# Mutating a nanobody against an ECF sigma factor

The target was the RNA polymerase sigma-24 subunit, ECF subfamily, from Micromonosporaceae.

Target sequence: MSDRDAAFADYFAARSDAMRGTAYLLCGDWHRAEDLVQSAFVKLYLVWNRVSRHEVLDNYVRQILIRTFLDERRRGWWRRERVGGDNVEPAAPSDSPETRLVLLRALASVAPRQRAVLVLRYWEDLSIEDVAALLDCSPGTVKSQAARGLDTLRGLLATTHSGIEMGK

Starting nanobody: QVQLVESGGGLVQAGGSLRLSCVVSGSSFSTALLGWYRQAPGKQRELVAAIFSRRFTDYVDSVKGRFTISKDNAKKTVYLQMNSLKPEDTADYFCNLLDTDDGVIDVWGQGTQVTVSS

Modelled complex:
């Protein structure tokens, strides 16, 4: 195994699970999340020798994940041809309470661009400026999308809590 | 067809500055990974600096703090501002464009020579 391939394998081993988590929050579906991650790391391999720092590599992977996710939601992307079989098992059920499932459902109901902003800002803990660069928009747009996404999420979680308490 | 044209090289005294330019035609400039590489006689071509998006940059350690990569999307031009030049910076400097969105576009310019005299 070449030094290049060994370094890439180390990066993949260190980062792929975190990127799957990010992709899952975006897509709400493990099969789609795996497709995004696989595509992103194949593309990262092509640029591997052109970038040298982990922080740049993470943001390159994030850019691919986000662009692909948003393109699919905008265009009805040809997802079946890009993805192998459906042999990826769903994530093991979390030991987390029903509240975690409610949060994931609420997040999936937030508009895709606002959802991307929320995930990058609060799950990935990226600065407003970094999110603006990844989404190719202004910092002001990031702030407004985050505010609207948070308001939507709060409203959905409040409504869903009431529904759960009613037993349906 | 994507084409890259470098300019701005030349002879400069140690401690001096140069700005390299690379004009790109025939591509989706804003989404590509753009970079400057250099090759000294008898050595392999090495990365100097790379940029994607409008703010994510990477530099080889030997140029950090001295060189700055930037881009102008309107002019489809990527720049390398080289300050505090040293004789070891003497090399041919090459611009590279890599885009992987819909297949692989990997294009190199012809290069521009930078010579730093002591």
């Amino acid at each position: 195994m070449s030094d290049r391939d060994a370094a890439f394998a180390d990066y993949f081993a260190a980062r792929s699970d975190a990127m799957r988590g990010t992709a899952y929050l975006l897509c709400g579906d493990w099969h789609r999340a795996e497709d995004l991650v696989q595509s992103a790391f194949v593309k990262l391999y092509l640029v591997w020798n052109r970038v040298s720092r982990h922080e740049v590599l993470d943001n390159y992977v994030r850019q691919i994940l986000i662009r692909t996710f948003l393109d699919e939601r905008r265009r009805g992307w040809w997802r079946r041809e890009r993805v192998g079989g459906d042999n990826v098992e769903p994530a093991a059920p979390s030991d987390s309470p029903e509240t975690r499932l409610v949060l994931l459902r609420a997040l999936a109901s937030v508009a895709p661009r606002q959802r991307a902003v929320l995930v990058l800002r609060y799950w990935e803990d990226l600065s407003i400026e970094d999110v603006a660069a990844l989404l190719d928009c202004s910092p002001g747009t990031v702030k407004s999308q985050a505010a609207r996404g948070l308001d939507t999420l709060r409203g959905l979680l409040a409504t869903t809590h009431s529904g759960i308490e009613m037993g349906k | 067809q994507v084409q890259l044209v470098e300019s701005g090289g030349g002879l400069v005294q140690a401690g001096g500055s140069l700005r390299l330019s690379c004009v790109v035609s025939g591509s989706s400039f804003s989404t590509a990974l753009l970079g400057w590489y250099r090759q000294a006689p008898g050595k392999q071509r090495e990365l100097v600096a790379a940029i994607f998006s409008r703010r994510f940059t990477d530099y080889v350690d030997s140029v950090k703090g001295r060189f700055t990569i930037s881009k102008d999307n309107a002019k489809k031009t990527v720049y390398l501002q080289m300050n505090s030049l040293k004789p070891e910076d003497t090399a041919d400097y090459f611009c590279n464009l890599l885009d992987t969105d819909d297949g692989v576009i990997d294009v190199w310019g012809q290069g521009t020579q930078v010579t730093v005299s002591s």

All structures and binding effects described here were computed, and none was measured.

1. R54M, in the binder's CDR2 (numbering is sequential along each chain), ranked worse than the starting design, which remained the parent sequence. Binder Arg54 had formed a salt bridge with Asp136 and a hydrogen bond to the backbone of Cys137 in a target loop. Methionine kept no stable contact with the target. It has neither a charge nor a side-chain hydrogen-bond donor, which probably made it a poor partner for this acidic spot.

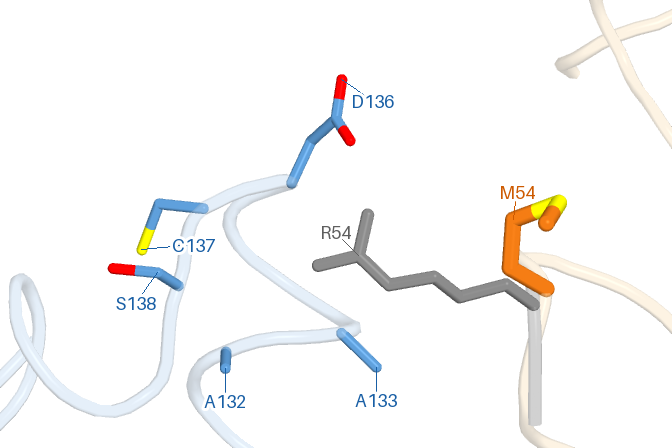
R54M near target Asp136 and Cys137, with the old side chain in gray, the new one in orange and target residues in blue. These views use one predicted model apiece and draw its polar contacts as dashes; some don't hold up in repeat predictions, and the text doesn't count them.

2. F56L/N96S, spanning CDR2 and CDR3, was computed to be strongly unfavorable. Binder Phe56 had rested against target Asn59, Asp130, Ala133 and Leu134, and the smaller leucine no longer reached Asp130. Nearby, binder Phe52 lost target Asn59 and Gln63. Serine preserved the hydrogen bond from binder position 96 to target Arg50, so looser CDR2 packing was a plausible cause, although neither mutation was tested alone.

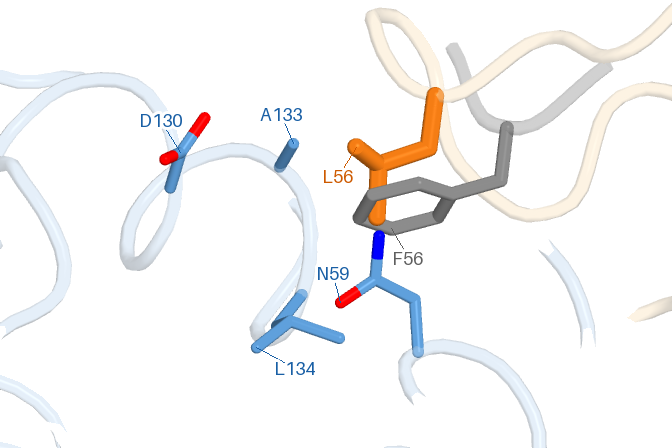
F56L with target Asn59, Asp130, Ala133 and Leu134.

3. The mutant R54K/T100W ranked far worse. In the parent sequence, binder Arg54 held target Asp136 and Cys137, while Thr100 in CDR3 touched target Lys43 and hydrogen-bonded to Tyr60. Lysine keeps the positive charge with less reach, and tryptophan is much bulkier than threonine. The mutant could not be placed reliably on the target, however, so there were no new contacts from which to explain the result.

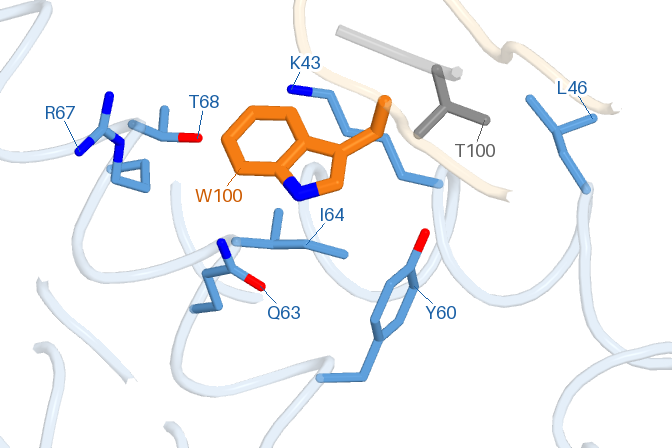
T100W among target residues including Lys43, Tyr60, Gln63 and Arg67.

4. F52M/S53A, both in CDR2, ranked better and became the parent sequence. Binder Met52 kept the phenylalanine's contacts with Asn59, Tyr60 and Gln63 on a target helix but gave up Val56, while binder Phe56 gained target Glu55 and Val56. At binder position 53, alanine traded a hydrogen bond to the backbone of target Ala133 for packing against that residue. Framework Asn73 gained a hydrogen bond to target Asp136, and binder Asp58 lost one to target Ser52. The flexible methionine may have let its neighbors settle better, but this mutant did not separate the two mutations.

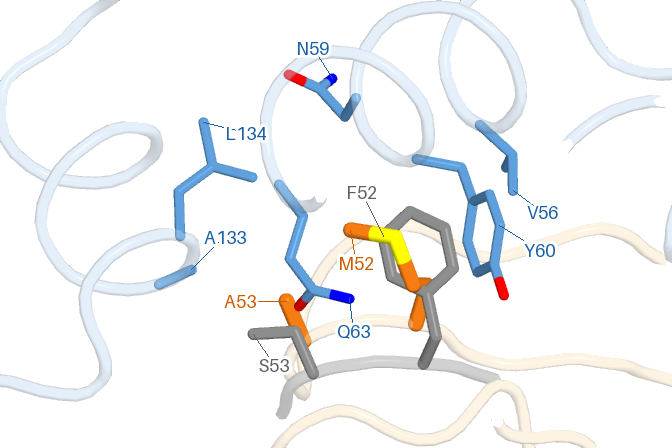
F52M/S53A with target Val56, Asn59, Tyr60, Gln63, Ala133 and Leu134.

5. T57I/N96T was computed to be highly unfavorable and was dropped. In CDR2, the backbone of Thr57 had hydrogen-bonded to target Arg53, whereas isoleucine only grazed target Val56. In CDR3, Thr96 maintained the bond to target Arg50. Binder Leu33 also shifted from target Val47 and Arg50 toward Tyr60. The lost backbone bond suggested that CDR2 had moved, though either mutation could have been responsible for the decline.

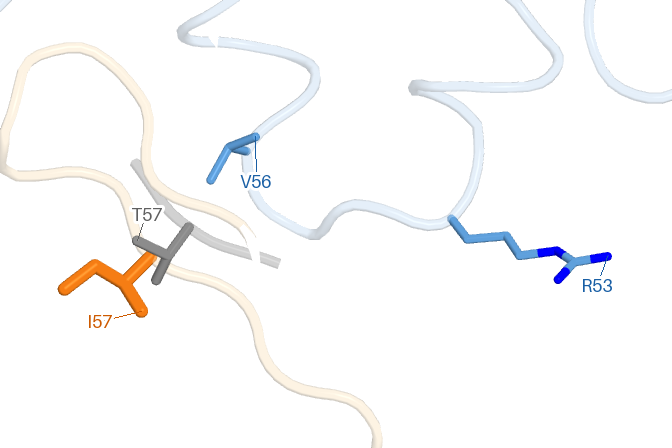
T57I beside target Arg53 and Val56.

6. With D106Y in CDR3, the design ranked far worse. Binder Asp106 had made a salt bridge with Arg50 in a target loop. Tyrosine still hydrogen-bonded to that arginine and lay against it, but offered no negative charge. Binder Phe56 also lost target Glu55 and Val56. A neutral contact with the arginine was apparently no substitute for a charge pair.

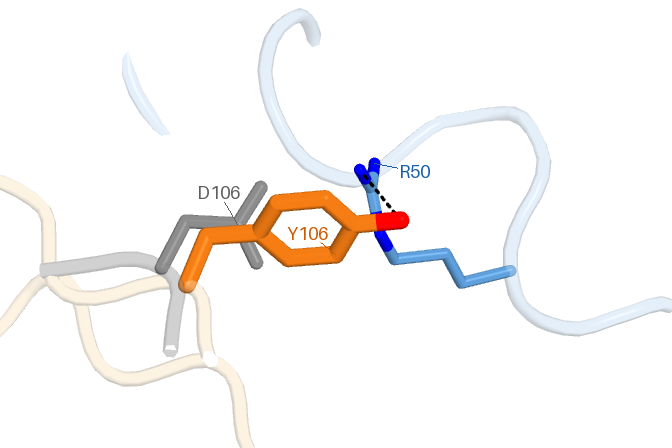
D106Y next to target Arg50.

7. D106R, a charge reversal at the same position, was computed to be strongly unfavorable. The salt bridge to target Arg50 disappeared, and the new arginine found no lasting partner on the target, as might be expected of one positive side chain placed near another. A salt bridge gained elsewhere, between binder Asp58 and target Arg53, did not rescue the mutant, and the parent sequence kept Asp106.

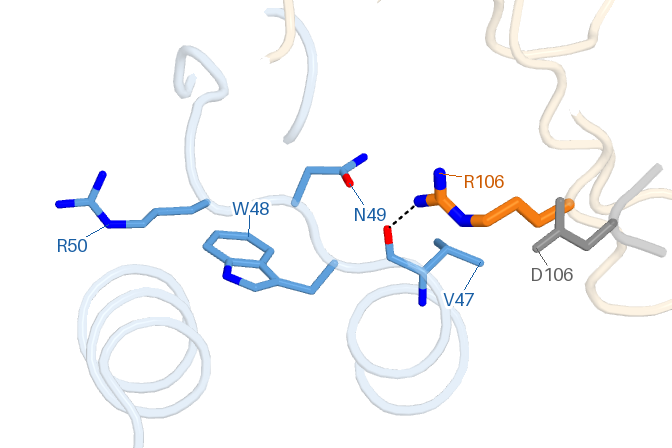
D106R with target Val47, Trp48, Asn49 and Arg50.

8. D58Q, in CDR2, was computed to be favorable and joined F52M/S53A in the parent sequence. Like the aspartate, binder Gln58 lay against target Val51 and Arg53 and hydrogen-bonded to the backbone of Ser52 and Arg53. It also restored the further hydrogen bond to target Ser52 that had been lost in mutant 4. The longer, neutral amide can both donate and accept hydrogen bonds, which probably suited this target loop. The improvement came even though binder Leu33 lost touch with target Val47 and Arg50.

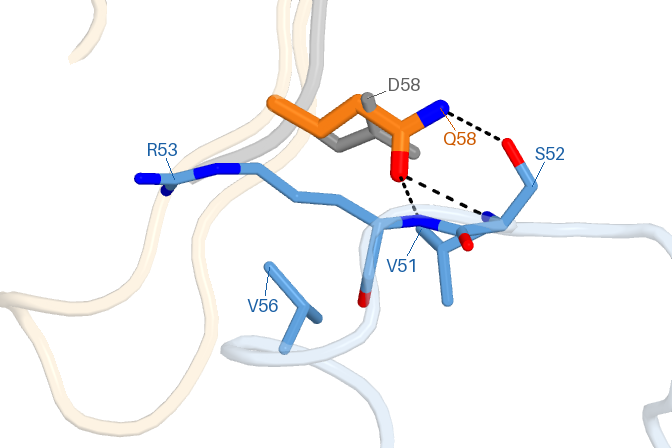
D58Q alongside target Val51, Ser52, Arg53 and Val56.

9. The CDR1 mutant T31F/L33F ranked worse than the new parent sequence. Binder Phe31 retained the threonine's backbone hydrogen bond to target Gln63 and its contact with Arg67, and added packing against Gln63, Leu135 and Asp136. Binder Phe33 reached target Arg50 in addition to Val51, which the leucine had already touched. These gains did not explain the result. Covering charged groups with nonpolar rings may have carried a cost, as may the separation of binder Phe56 from target Val56.

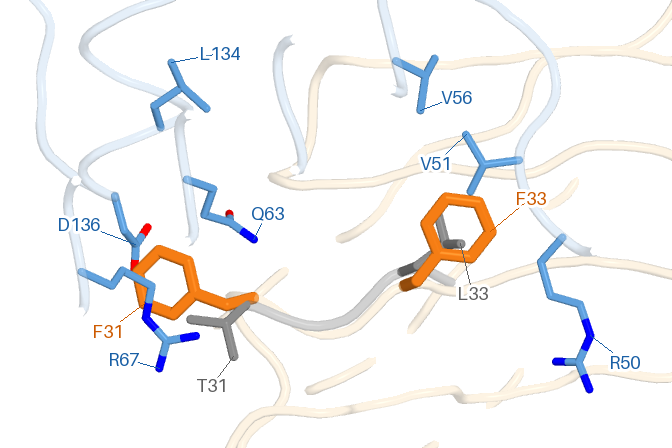
T31F/L33F with target residues including Arg50, Val51, Gln63, Arg67 and Asp136.

10. M52F, which restored the original CDR2 residue, was computed to be unfavorable. In this parent sequence, Met52 touched target Asn59 and Tyr60, and phenylalanine extended that patch to Val56 and Gln63. Its neighbors fared less well: binder Thr31 lost its backbone bond to target Gln63, binder Arg54 left target Ala133, and binder Phe56 exchanged target Glu55 for Ala133. The rigid ring seemed to gain its contacts at the expense of others. This single reversion supported a contribution from methionine in mutant 4, while leaving the value of S53A unknown.

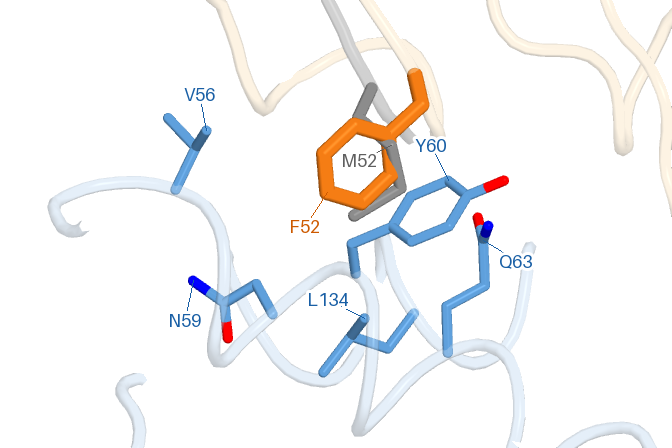
M52F against target Val56, Asn59, Tyr60, Gln63 and Leu134.

11. T31N, in CDR1, left the ranking essentially unchanged and was not carried forward. Asparagine kept the backbone hydrogen bond to target Gln63 and the contact with Arg67, and added packing against Gln63. A bond made through the backbone need not depend on a particular side chain, which may be why one small polar residue could stand in for another.

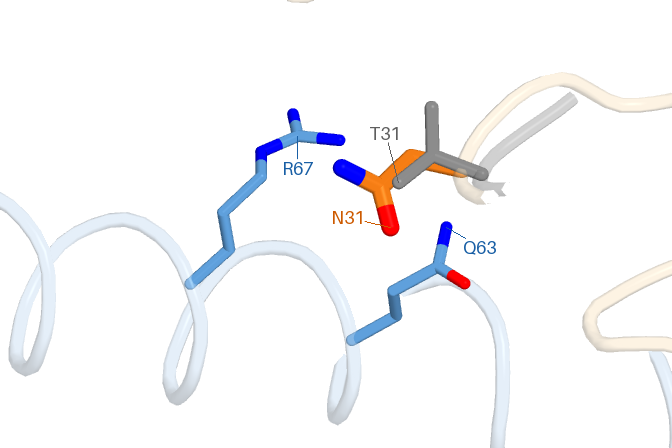
T31N near target Gln63 and Arg67.

12. M52Y ranked far worse than the parent sequence. Where methionine had touched target Asn59 and Tyr60, tyrosine also reached Val56 and Gln63 and hydrogen-bonded to the backbone of Val56 and Tyr60. As with phenylalanine, however, binder Arg54 lost target Ala133 and binder Phe56 lost target Glu55. This time the backbone bond from binder Thr57 to target Arg53 went too. An aromatic ring here probably disturbed the seating of CDR2, and the added hydroxyl may have aggravated the problem.

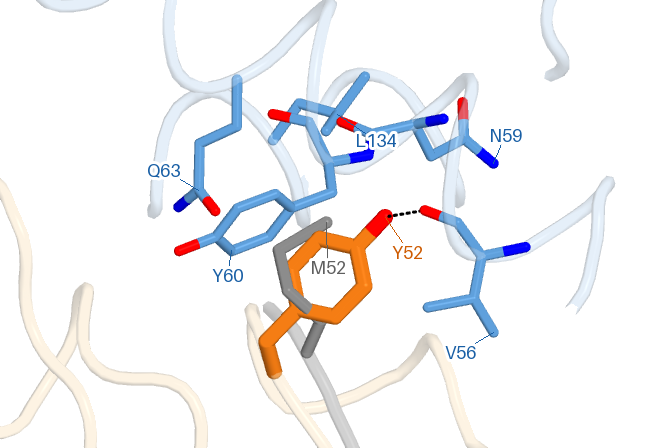
M52Y with target Val56, Asn59, Tyr60, Gln63 and Leu134.

13. D106R, now made in the parent sequence carrying Gln58, was again computed to be highly unfavorable. Here the arginine did find a partner, lying against target Leu46 and hydrogen-bonding to its backbone. Yet the salt bridge to target Arg50 was gone, along with hydrogen bonds from binder Thr31, Arg54 and Asn73. Every replacement of binder Asp106 had removed that salt bridge, making its loss the likeliest common cause.

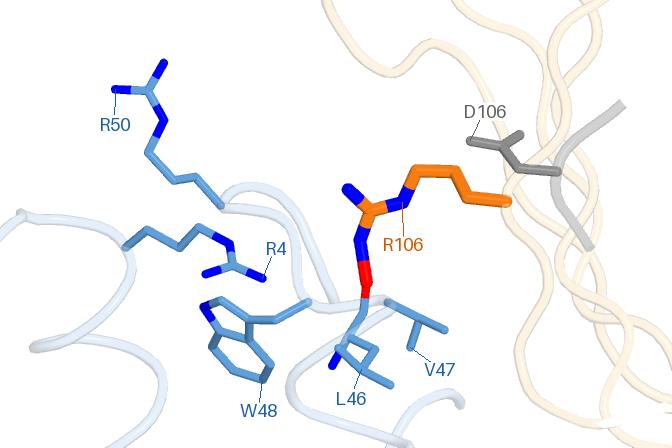
D106R with target Arg4, Leu46, Val47, Trp48 and Arg50.

14. The CDR2 mutation F56M ranked far worse. Binder Phe56 had bridged two helical stretches of the target, one bearing Glu55, Val56 and Asn59, the other Asp130 and Leu134. Methionine lost target Glu55 and Val56, and neighboring binder Arg55 stopped packing against target Asp130 and Ala133. A broad, flat ring seemed necessary to span this site, a reading consistent with the leucine in mutant 2. The same substitution thus had opposite effects at binder positions 52 and 56.

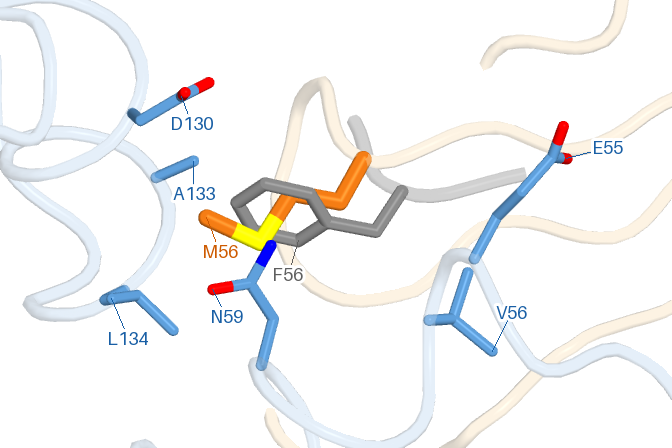
F56M among target Glu55, Val56, Asn59, Asp130, Ala133 and Leu134.

15. N96Y, in CDR3, was computed to be unfavorable, and the parent sequence stood. Tyrosine kept the asparagine's hydrogen bond to target Arg50 and also leaned against that residue. Meanwhile, binder Leu98 lost its own contact with the arginine, and binder Ala53 lost target Ala133, so the ring may have displaced useful packing. Serine and threonine had also preserved the hydrogen bond, but they appeared only in double mutants and could not be judged individually.

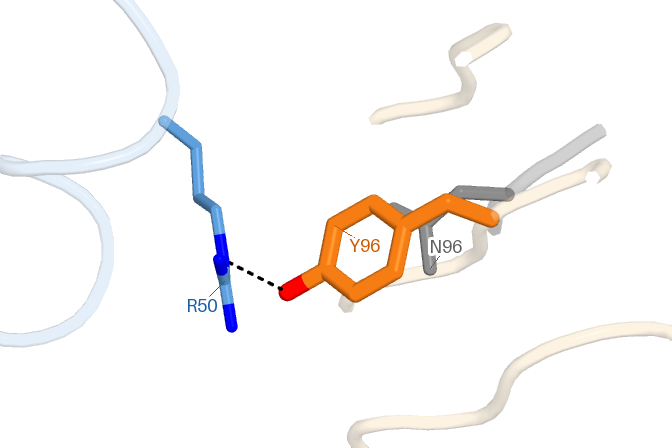
N96Y beside target Arg50.

The best design overall was mutant 8, which carried F52M/S53A/D58Q. It ranked far better than the starting nanobody, and its interface was predicted with confidence.

Final sequence: QVQLVESGGGLVQAGGSLRLSCVVSGSSFSTALLGWYRQAPGKQRELVAAIMARRFTQYVDSVKGRFTISKDNAKKTVYLQMNSLKPEDTADYFCNLLDTDDGVIDVWGQGTQVTVSS

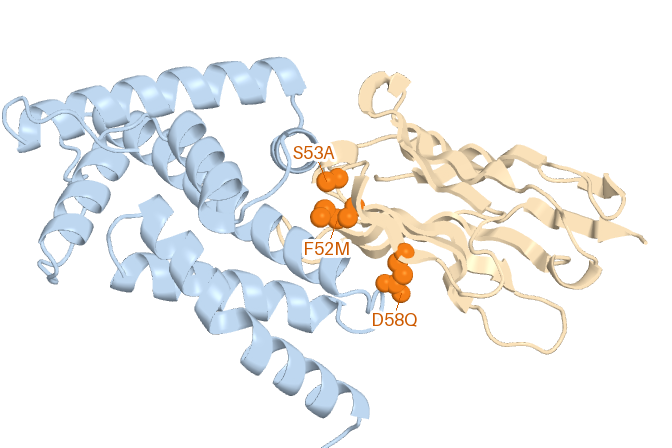
The final complex, with the target in pale blue, the binder in pale orange and the side chains changed by F52M/S53A/D58Q as orange spheres.

Against this target, the predictions favored a closely fitted CDR2. That meant flexible methionine at binder position 52 against target Asn59 and Tyr60, phenylalanine at 56 between the helical stretches, and glutamine at 58 along the target loop from Val51 to Arg53. Alanine at binder position 53 was compatible with this arrangement, and position 31 in CDR1 accepted either threonine or asparagine.

They also favored complementary charges, with binder Arg54 facing target Asp136 and binder Asp106 facing target Arg50, where binder Asn96 and Leu98 added support. Further salt bridges joined binder Arg55 to target Asp130 and binder Asp101 to target Arg67, though neither position was mutated.

The changes predicted to weaken binding were removing the charge at binder position 54 or 106, replacing the ring at 56, and introducing aromatic rings at 52, at 96, or at 31 and 33 together. Several of those rings touched more of the target while their neighbors lost contact, so the predictions favored side chains that fit their own site and preserved the interface around them.